Side-chain replacements in a minibinder against adenosylcobinamide kinase

A phenylalanine sits on a surface loop of adenosylcobinamide kinase from Clostridia, offering an aromatic ring to any protein that approaches. This enzyme is the target, and the binder is a 76-residue miniprotein with two helices and a short tail. All structures and effects on binding described here come from computational prediction, not from measurement.

The target sequence is: MSIFISGGCKNGKSTLAERIASASAGPRYYVATMIPHDGEDEARIRRHRLARRELGFTTIECGRSILDALQSADTAGAFLIDSVTALLANEMFTEGGAFVPNAADMVARDLLAFIAKAPDTVLVSDDIFQDAGLYDEWTERYRAGLGMIGCSLAKACDRVIEVVAGQAIIYKGDVPWNC

The starting binder sequence is: MTPRERRRQARRRRGRREFRAVAARMYRDFLAERDAFKAASRGMDPEERERELIKIFRRHLIAIFGFMQEPDPEGD

Predicted complex (target, then binder):
């Protein structure tokens, strides 16, 4: 069963996603789309990886080209993609300082192919800029792309969940923020 | 809703307010860095200038994502 979970930051989405994926009896994969480079605390990252390993997750680091995460995994297993938000940022704004105009379309297409190949997948998306409250041109392009990906996932996934104020709202067939 | 559930929700609302305050500061720091770079780079090649602005924006996005992945200190 494919599940798309959305909502604001620090509201329990990751805990819910981990609980859902941990219910599978088979292999469990945590697909980490935020790959730290500069400025990340390596000790913090190691602690998070170890905590997930204690829950039975194998971590796959895949910040771009998300289908590559399936190359060394059992596609009959459970997958947790954390997060769609970081994946789009990595694809849309390159390390070399390029903007990729079709990044959202590419990510949506690749995520739909991902869940077709690995049907037991939970995908998490955060709305980080609703919580920030300030916007510029790059933020707006990123938000529009994230919204378009969310619409595609809501149409394709078996279940859509929004976490509001720490409570899960379950939808069928539609996203709460319909395009 | 039980008293335990009510207390848990109150803690999550406080955590979101604190996250919003930190995220807003991080975004203001981005705007300050962007504006300082724009002032210092007026003579720069326009395409190089845009590449550097996108790098600044990307770095701030990555910092926000790093902060988002910190555990909720009250997340039991």
């Amino acid at each position: 069963m494919s599940i798309f979970i959305s909502g604001g930051c620090k509201n329990g989405k990751s805990t819910l996603a981990e609980r859902i994926a941990s219910a599978s009896a088979g292999p469990r994969y945590y697909v980490a789309t935020m790959i730290p480079h500069d400025g990340e605390d390596e000790a913090r990252i190691r602690r998070h990886r170890l905590a997930r390993r204690e829950l039975g997750f194998t971590t796959i680091e895949c910040g771009r080209s998300i289908l590559d995460a399936l190359q060394s995994a059992d596609t009959a297993g459970a997958f947790l993609i954390d997060s769609v938000t970081a994946l789009l940022a990595n694809e849309m704004f390159t390390e070399g300082g390029a903007f990729v105009p079709n990044a959202a379309d590419m990510v949506a297409r690749d995520l739909l192919a991902f869940i077709a190949k690995a049907p037991d997948t939970v995908l998490v998306s955060d709305d980080i800029f609703q919580d920030a409250g300030l916007y510029d041109e790059w933020t707006e392009r990123y938000r529009a792309g994230l919204g378009m990906i969310g619409c595609s996932l809501a149409k394709a996934c078996d279940r859509v969940i929004e976490v509001v104020a720490g409570q899960a709202i379950i939808y069928k067939g539609d996203v709460p923020w319909n395009c | 809703m039980t008293p335990r559930e009510r207390r848990r929700q109150a803690r999550r609302r406080r955590g979101r307010r604190e996250f919003r305050a930190v995220a807003a500061r991080m975004y203001r720091d981005f705007l300050a860095e962007r504006d300082a770079f724009k002032a210092a780079s007026r003579g720069m090649d326009p395409e190089e200038r845009e590449r550097e602005l996108i790098k600044i924006f990307r770095r701030h996005l990555i910092a926000i994502f790093g902060f988002m992945q910190e555990p909720d200190p009250e997340g039991d």

Initially, the binder's first helix runs from the target loop around Lys10 to target Asp136, while its second helix crosses target Phe93 and continues toward target Met34. Each step makes replacements in the template, meaning the best binder so far.

Arg12Tyr, in the first helix, is expected to help. The arginine only grazes target Lys10, Asn11 and Gly166, whereas the tyrosine lies against target Asn11, Gly12, Ala165 and Gly166. Glycines leave the backbone accessible to a ring, but the benefit may simply come from removing a positive charge near the target's lysine. This variant becomes the template.

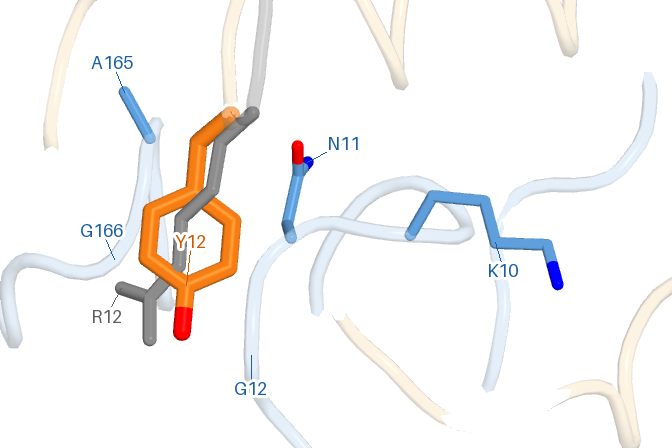
Arg12Tyr is shown with the old side chain in gray, the new one in orange, and target Lys10, Asn11, Gly12, Ala165 and Gly166 in blue. Each close-up shows one of several predicted models, with close polar atoms joined by dashes; only those that persist from model to model count as bonds in the text.

Arg58Glu, in the second helix, is computed to be unfavorable. The arginine stretches along target Phe93, Thr94 and Glu95 and hydrogen-bonds to the Phe93 backbone. Glutamate keeps only the packing against Phe93. It cannot donate that hydrogen bond, and it brings negative charge toward Glu95, either of which could explain the loss. Arg58 stays.

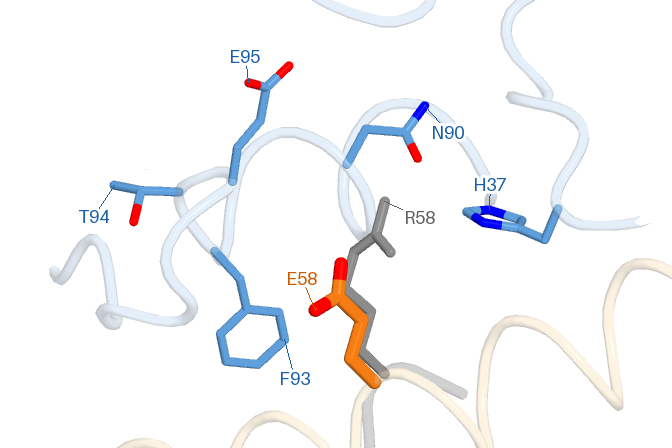
Arg58Glu is shown beside target Asn90, Phe93, Thr94 and Glu95.

With Arg59Leu, one position along, predicted binding is reduced. Neither side chain makes a lasting contact with the target, so direct contacts do not explain the result. Elsewhere, binder Arg51 and Ile54 both lose touch with target Gly97, which may reflect a small shift of the helix. The template keeps Arg59.

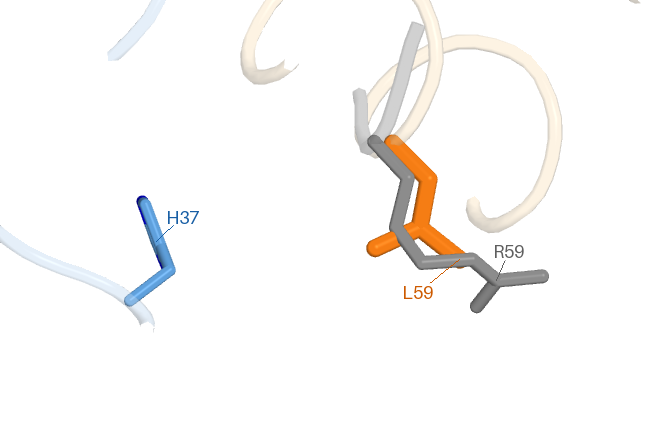
Arg59Leu is shown with target His37.

Arg51Tyr/Phe65Met, both in the second helix, leaves predicted binding essentially unchanged. Position 51 trades packing against target Gly97 for a hydrogen bond to the backbone of target Gly96. Methionine retains the phenylalanine's contacts with target Thr85, Ala86 and Ala89 but not Met34. The replacements could each be neutral or could offset one another, and neither is carried forward.

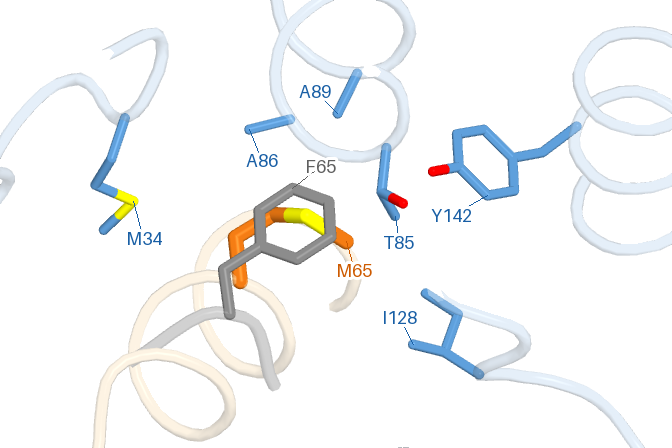
Phe65Met is shown among target Met34, Thr85, Ala86 and Ala89.

Arg16Glu, in the first helix, gives a better predicted binder. The arginine merely brushes the target loop from Gly8 to Asn11, along with Gln130. Glutamate settles against target Asn11 and Ala165, hydrogen-bonding to the former and to the backbone of the latter. A shorter, negative side chain that accepts hydrogen bonds plausibly suits the neighborhood of target Lys10 better than a long, positive one. Glu16 joins the template.

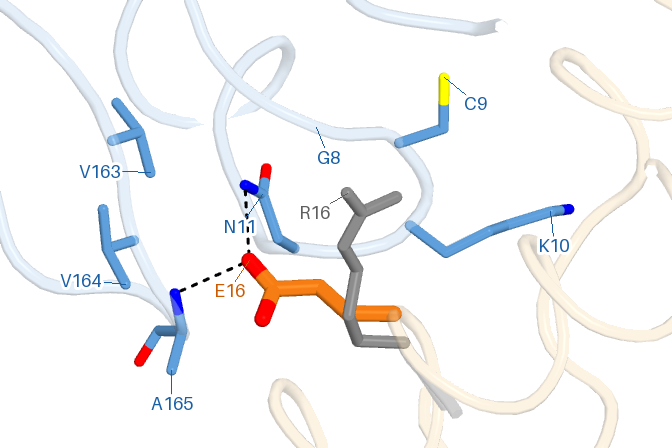
Arg16Glu is shown near target Cys9, Lys10, Asn11 and Ala165.

Ile54Val, in the second helix, is computed to be about neutral. Isoleucine nestles among target Phe93, Gly97, Ala98, Phe99 and Trp138, and valine, one carbon smaller, reaches all but Phe99. This largely nonpolar patch appears to accept either branched side chain. Ile54 is retained.

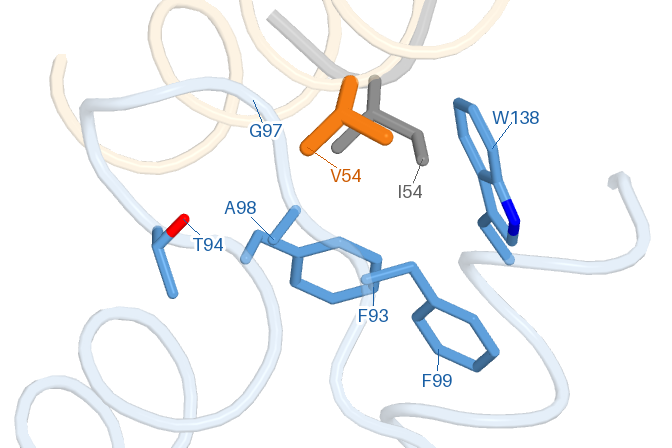
Ile54Val is shown with target Phe93, Gly97, Ala98, Phe99 and Trp138.

Arg34Asn/Phe65Asn, with a replacement in each helix, is expected to make little difference. Position 34 gives up a marginal contact with target Asp136. At position 65, asparagine keeps only target Ala86 from the ring's packing partners but adds a hydrogen bond to target Tyr142. The large ring therefore seems dispensable, although the paired replacement clouds that inference. The template stays as it is.

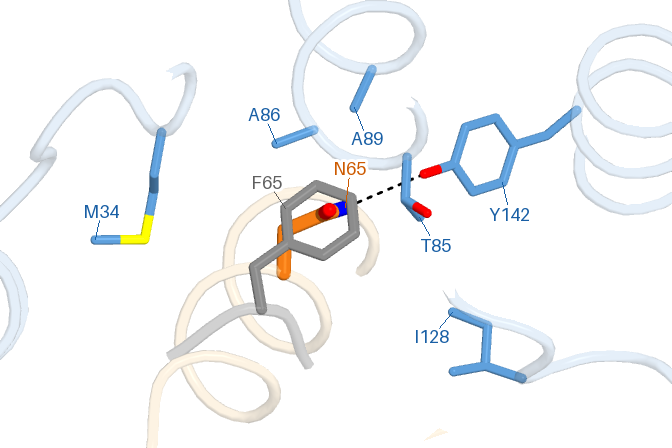
Phe65Asn is shown among target Met34, Thr85, Ala86, Ala89 and Tyr142.

After Tyr12Trp, predicted binding is much the same. Tryptophan covers the target residues that tyrosine does and extends to target Lys10. The extra ring surface brings no evident return, suggesting that contact area is not limiting here. Tyr12 remains.

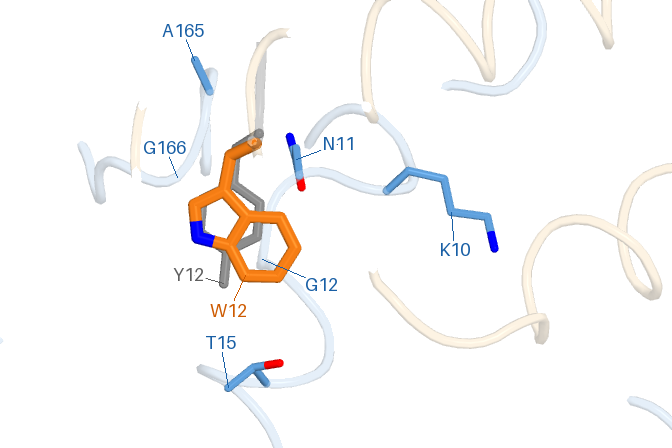
Tyr12Trp is shown against target Lys10, Asn11, Gly12, Ala165 and Gly166.

Phe65Ile/Met68Ala, near the end of the second helix, is computed to be favorable. Isoleucine holds on to target Met34, Thr85 and Ala86 and exchanges Ala89 for Ile128. Alanine still meets target Cys9 but lacks the methionine's reach to Asp126. Nearby, binder Ile62 now touches target Met34, and binder Arg58 gains a hydrogen bond to target Asn90. Smaller nonpolar side chains may let the helix seat more snugly, though neither replacement can be credited alone. Both enter the template.

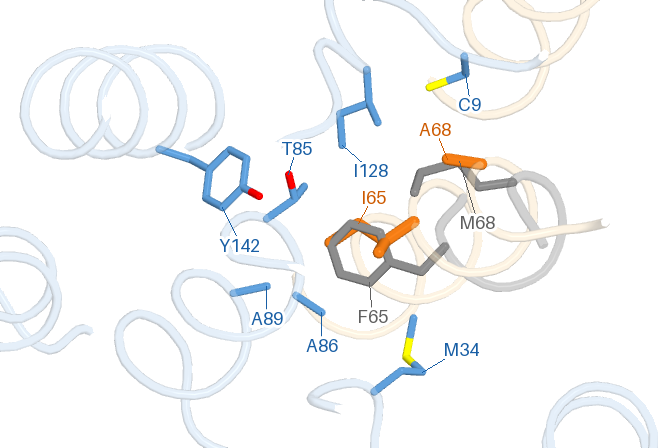
Phe65Ile/Met68Ala is shown with target Cys9, Met34, Thr85, Ala86, Ala89 and Ile128.

Met1Ser/Gln9Trp yields a comparable predicted binder. The binder's first residue has no settled target contact in either form. In the first helix, Gln9 both touches and hydrogen-bonds to target Gln167, while tryptophan only rests against it. That bond may be worth little, as is common where water can compete. The pair is not adopted.

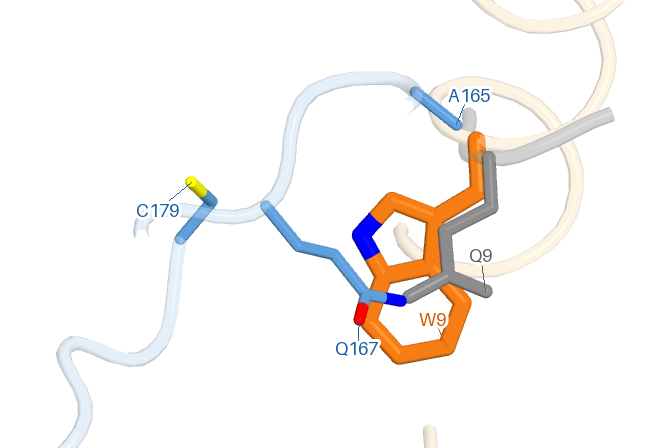
Gln9Trp is shown near target Ala165, Gln167 and Cys179.

Tyr12Ser is expected neither to help nor to hurt appreciably. Serine loses the ring's packing against target Gly12, Ala165 and Gly166, but still touches Asn11 and hydrogen-bonds to the backbones of Asn11 and Gly166. Since serine and tryptophan each match tyrosine, the earlier gain probably owes more to losing arginine than to acquiring a ring, although the new bonds may also compensate for lost packing. The template keeps tyrosine.

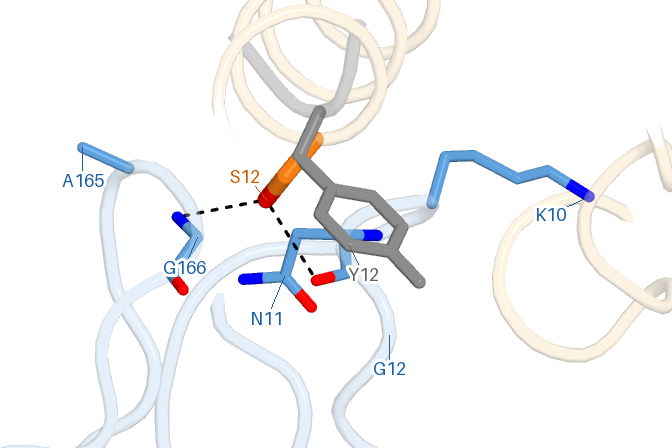
Tyr12Ser is shown beside target Asn11, Gly12, Ala165 and Gly166.

Phe19Arg, in the first helix, makes a poorer predicted binder. Phenylalanine lies against target Cys9, Lys10 and Ile128. Arginine loses Ile128 while forming hydrogen bonds to the backbones of Cys9 and Lys10, and binder Glu16 lets go of target Asn11. The new bonds apparently fail to repay the lost nonpolar contact, the disturbed neighbor and the added positive charge near Lys10. Phe19 stays.

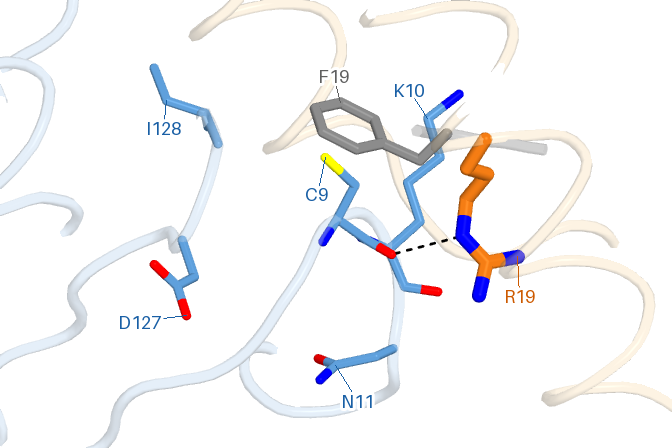
Phe19Arg is shown with target Cys9, Lys10, Asn11 and Ile128.

Asp72Leu, in the binder's tail, leaves predicted binding about level. Aspartate hydrogen-bonds to target Ser14 and the backbone of target Gly12, whereas leucine leans on target Lys10. A flexible tail may be able to exchange one modest interaction for another. Asp72 is retained.

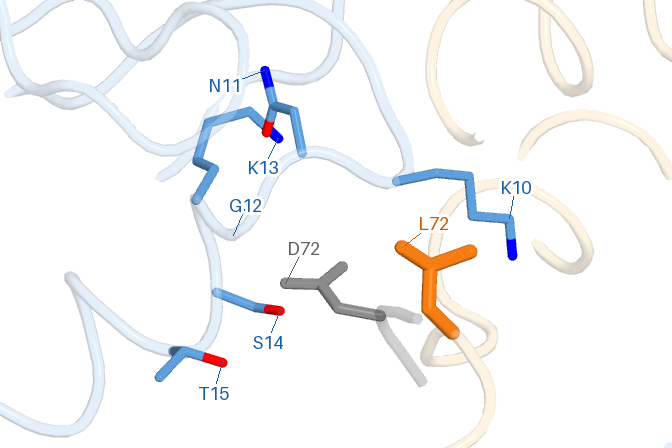
Asp72Leu is shown alongside target residues Lys10 through Thr15.

Met1Leu is computed to have no clear effect. Methionine has no regular partner on the target, and leucine only skims target Gln167, consistent with a chain end at the margin of the interface. The template is unaltered.

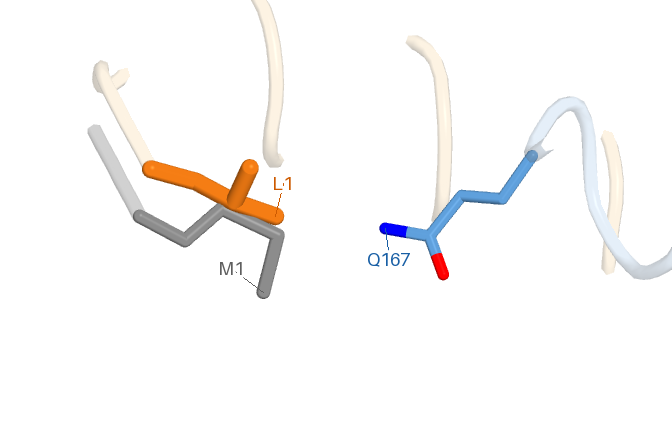
Met1Leu is shown with target Gln167.

With Ile62Tyr, in the second helix, predicted binding is roughly unchanged. Isoleucine touches target Met34, while tyrosine reaches target His37, Ala89 and Asn90 and hydrogen-bonds to Asn90. Meanwhile, binder Arg58 loses its own bond to Asn90, and binder Ile65 parts from target Ile128, so gains and losses may cancel. Ile62 remains.

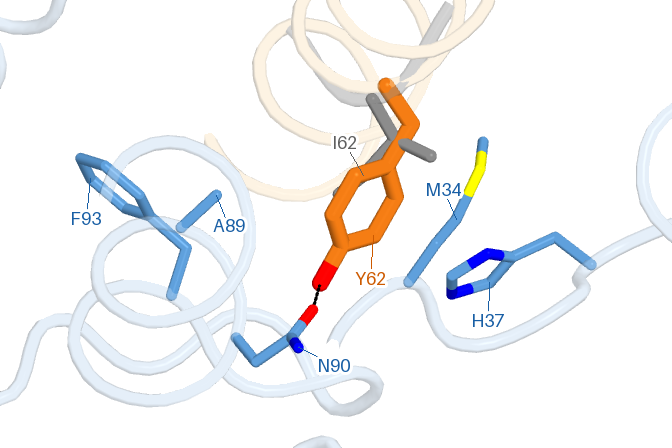
Ile62Tyr is shown among target Met34, His37, Ala89, Asn90 and Phe93.

The best design overall carries Arg12Tyr/Arg16Glu/Phe65Ile/Met68Ala. It is a far better predicted binder than the starting design, and its interface is modelled with confidence.

Its sequence is: MTPRERRRQARYRRGEREFRAVAARMYRDFLAERDAFKAASRGMDPEERERELIKIFRRHLIAIIGFAQEPDPEGD

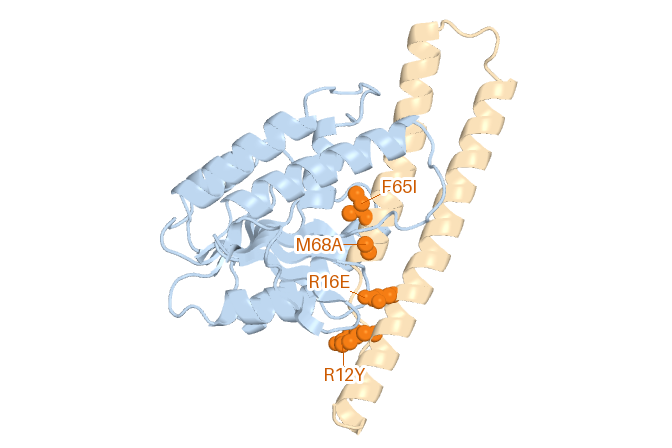
The whole final complex is shown with the target in pale blue, the binder in pale orange, and the side chains that differ from the start as orange spheres.

Along the binder's first helix, the predictions favor keeping arginine away from the target loop around Lys10: it is the poorer choice at positions 12, 16 and 19. Position 12 accepts tyrosine, tryptophan or serine. Position 16 does better with a glutamate that hydrogen-bonds to target Asn11 and Ala165, and position 19 with a nonpolar ring against target Cys9, Lys10 and Ile128. Binder Tyr27 holds the other end of this helix against target Asp136 in the model, though it is never varied.

Along the second helix, the predictions favor nonpolar coverage of target Phe93 and Trp138, supplied by isoleucine or valine at binder position 54 together with the untested Phe57 and Leu61. They prefer arginine to glutamate at position 58, beside target Glu95, and arginine to leucine at position 59, for reasons that remain unclear. At positions 65 and 68 they favor the compact pairing of isoleucine and alanine over phenylalanine and methionine. Extra bulk at positions 9, 12 and 62 brings no predicted advantage, and a new hydrogen bond is best judged together with the contacts it displaces.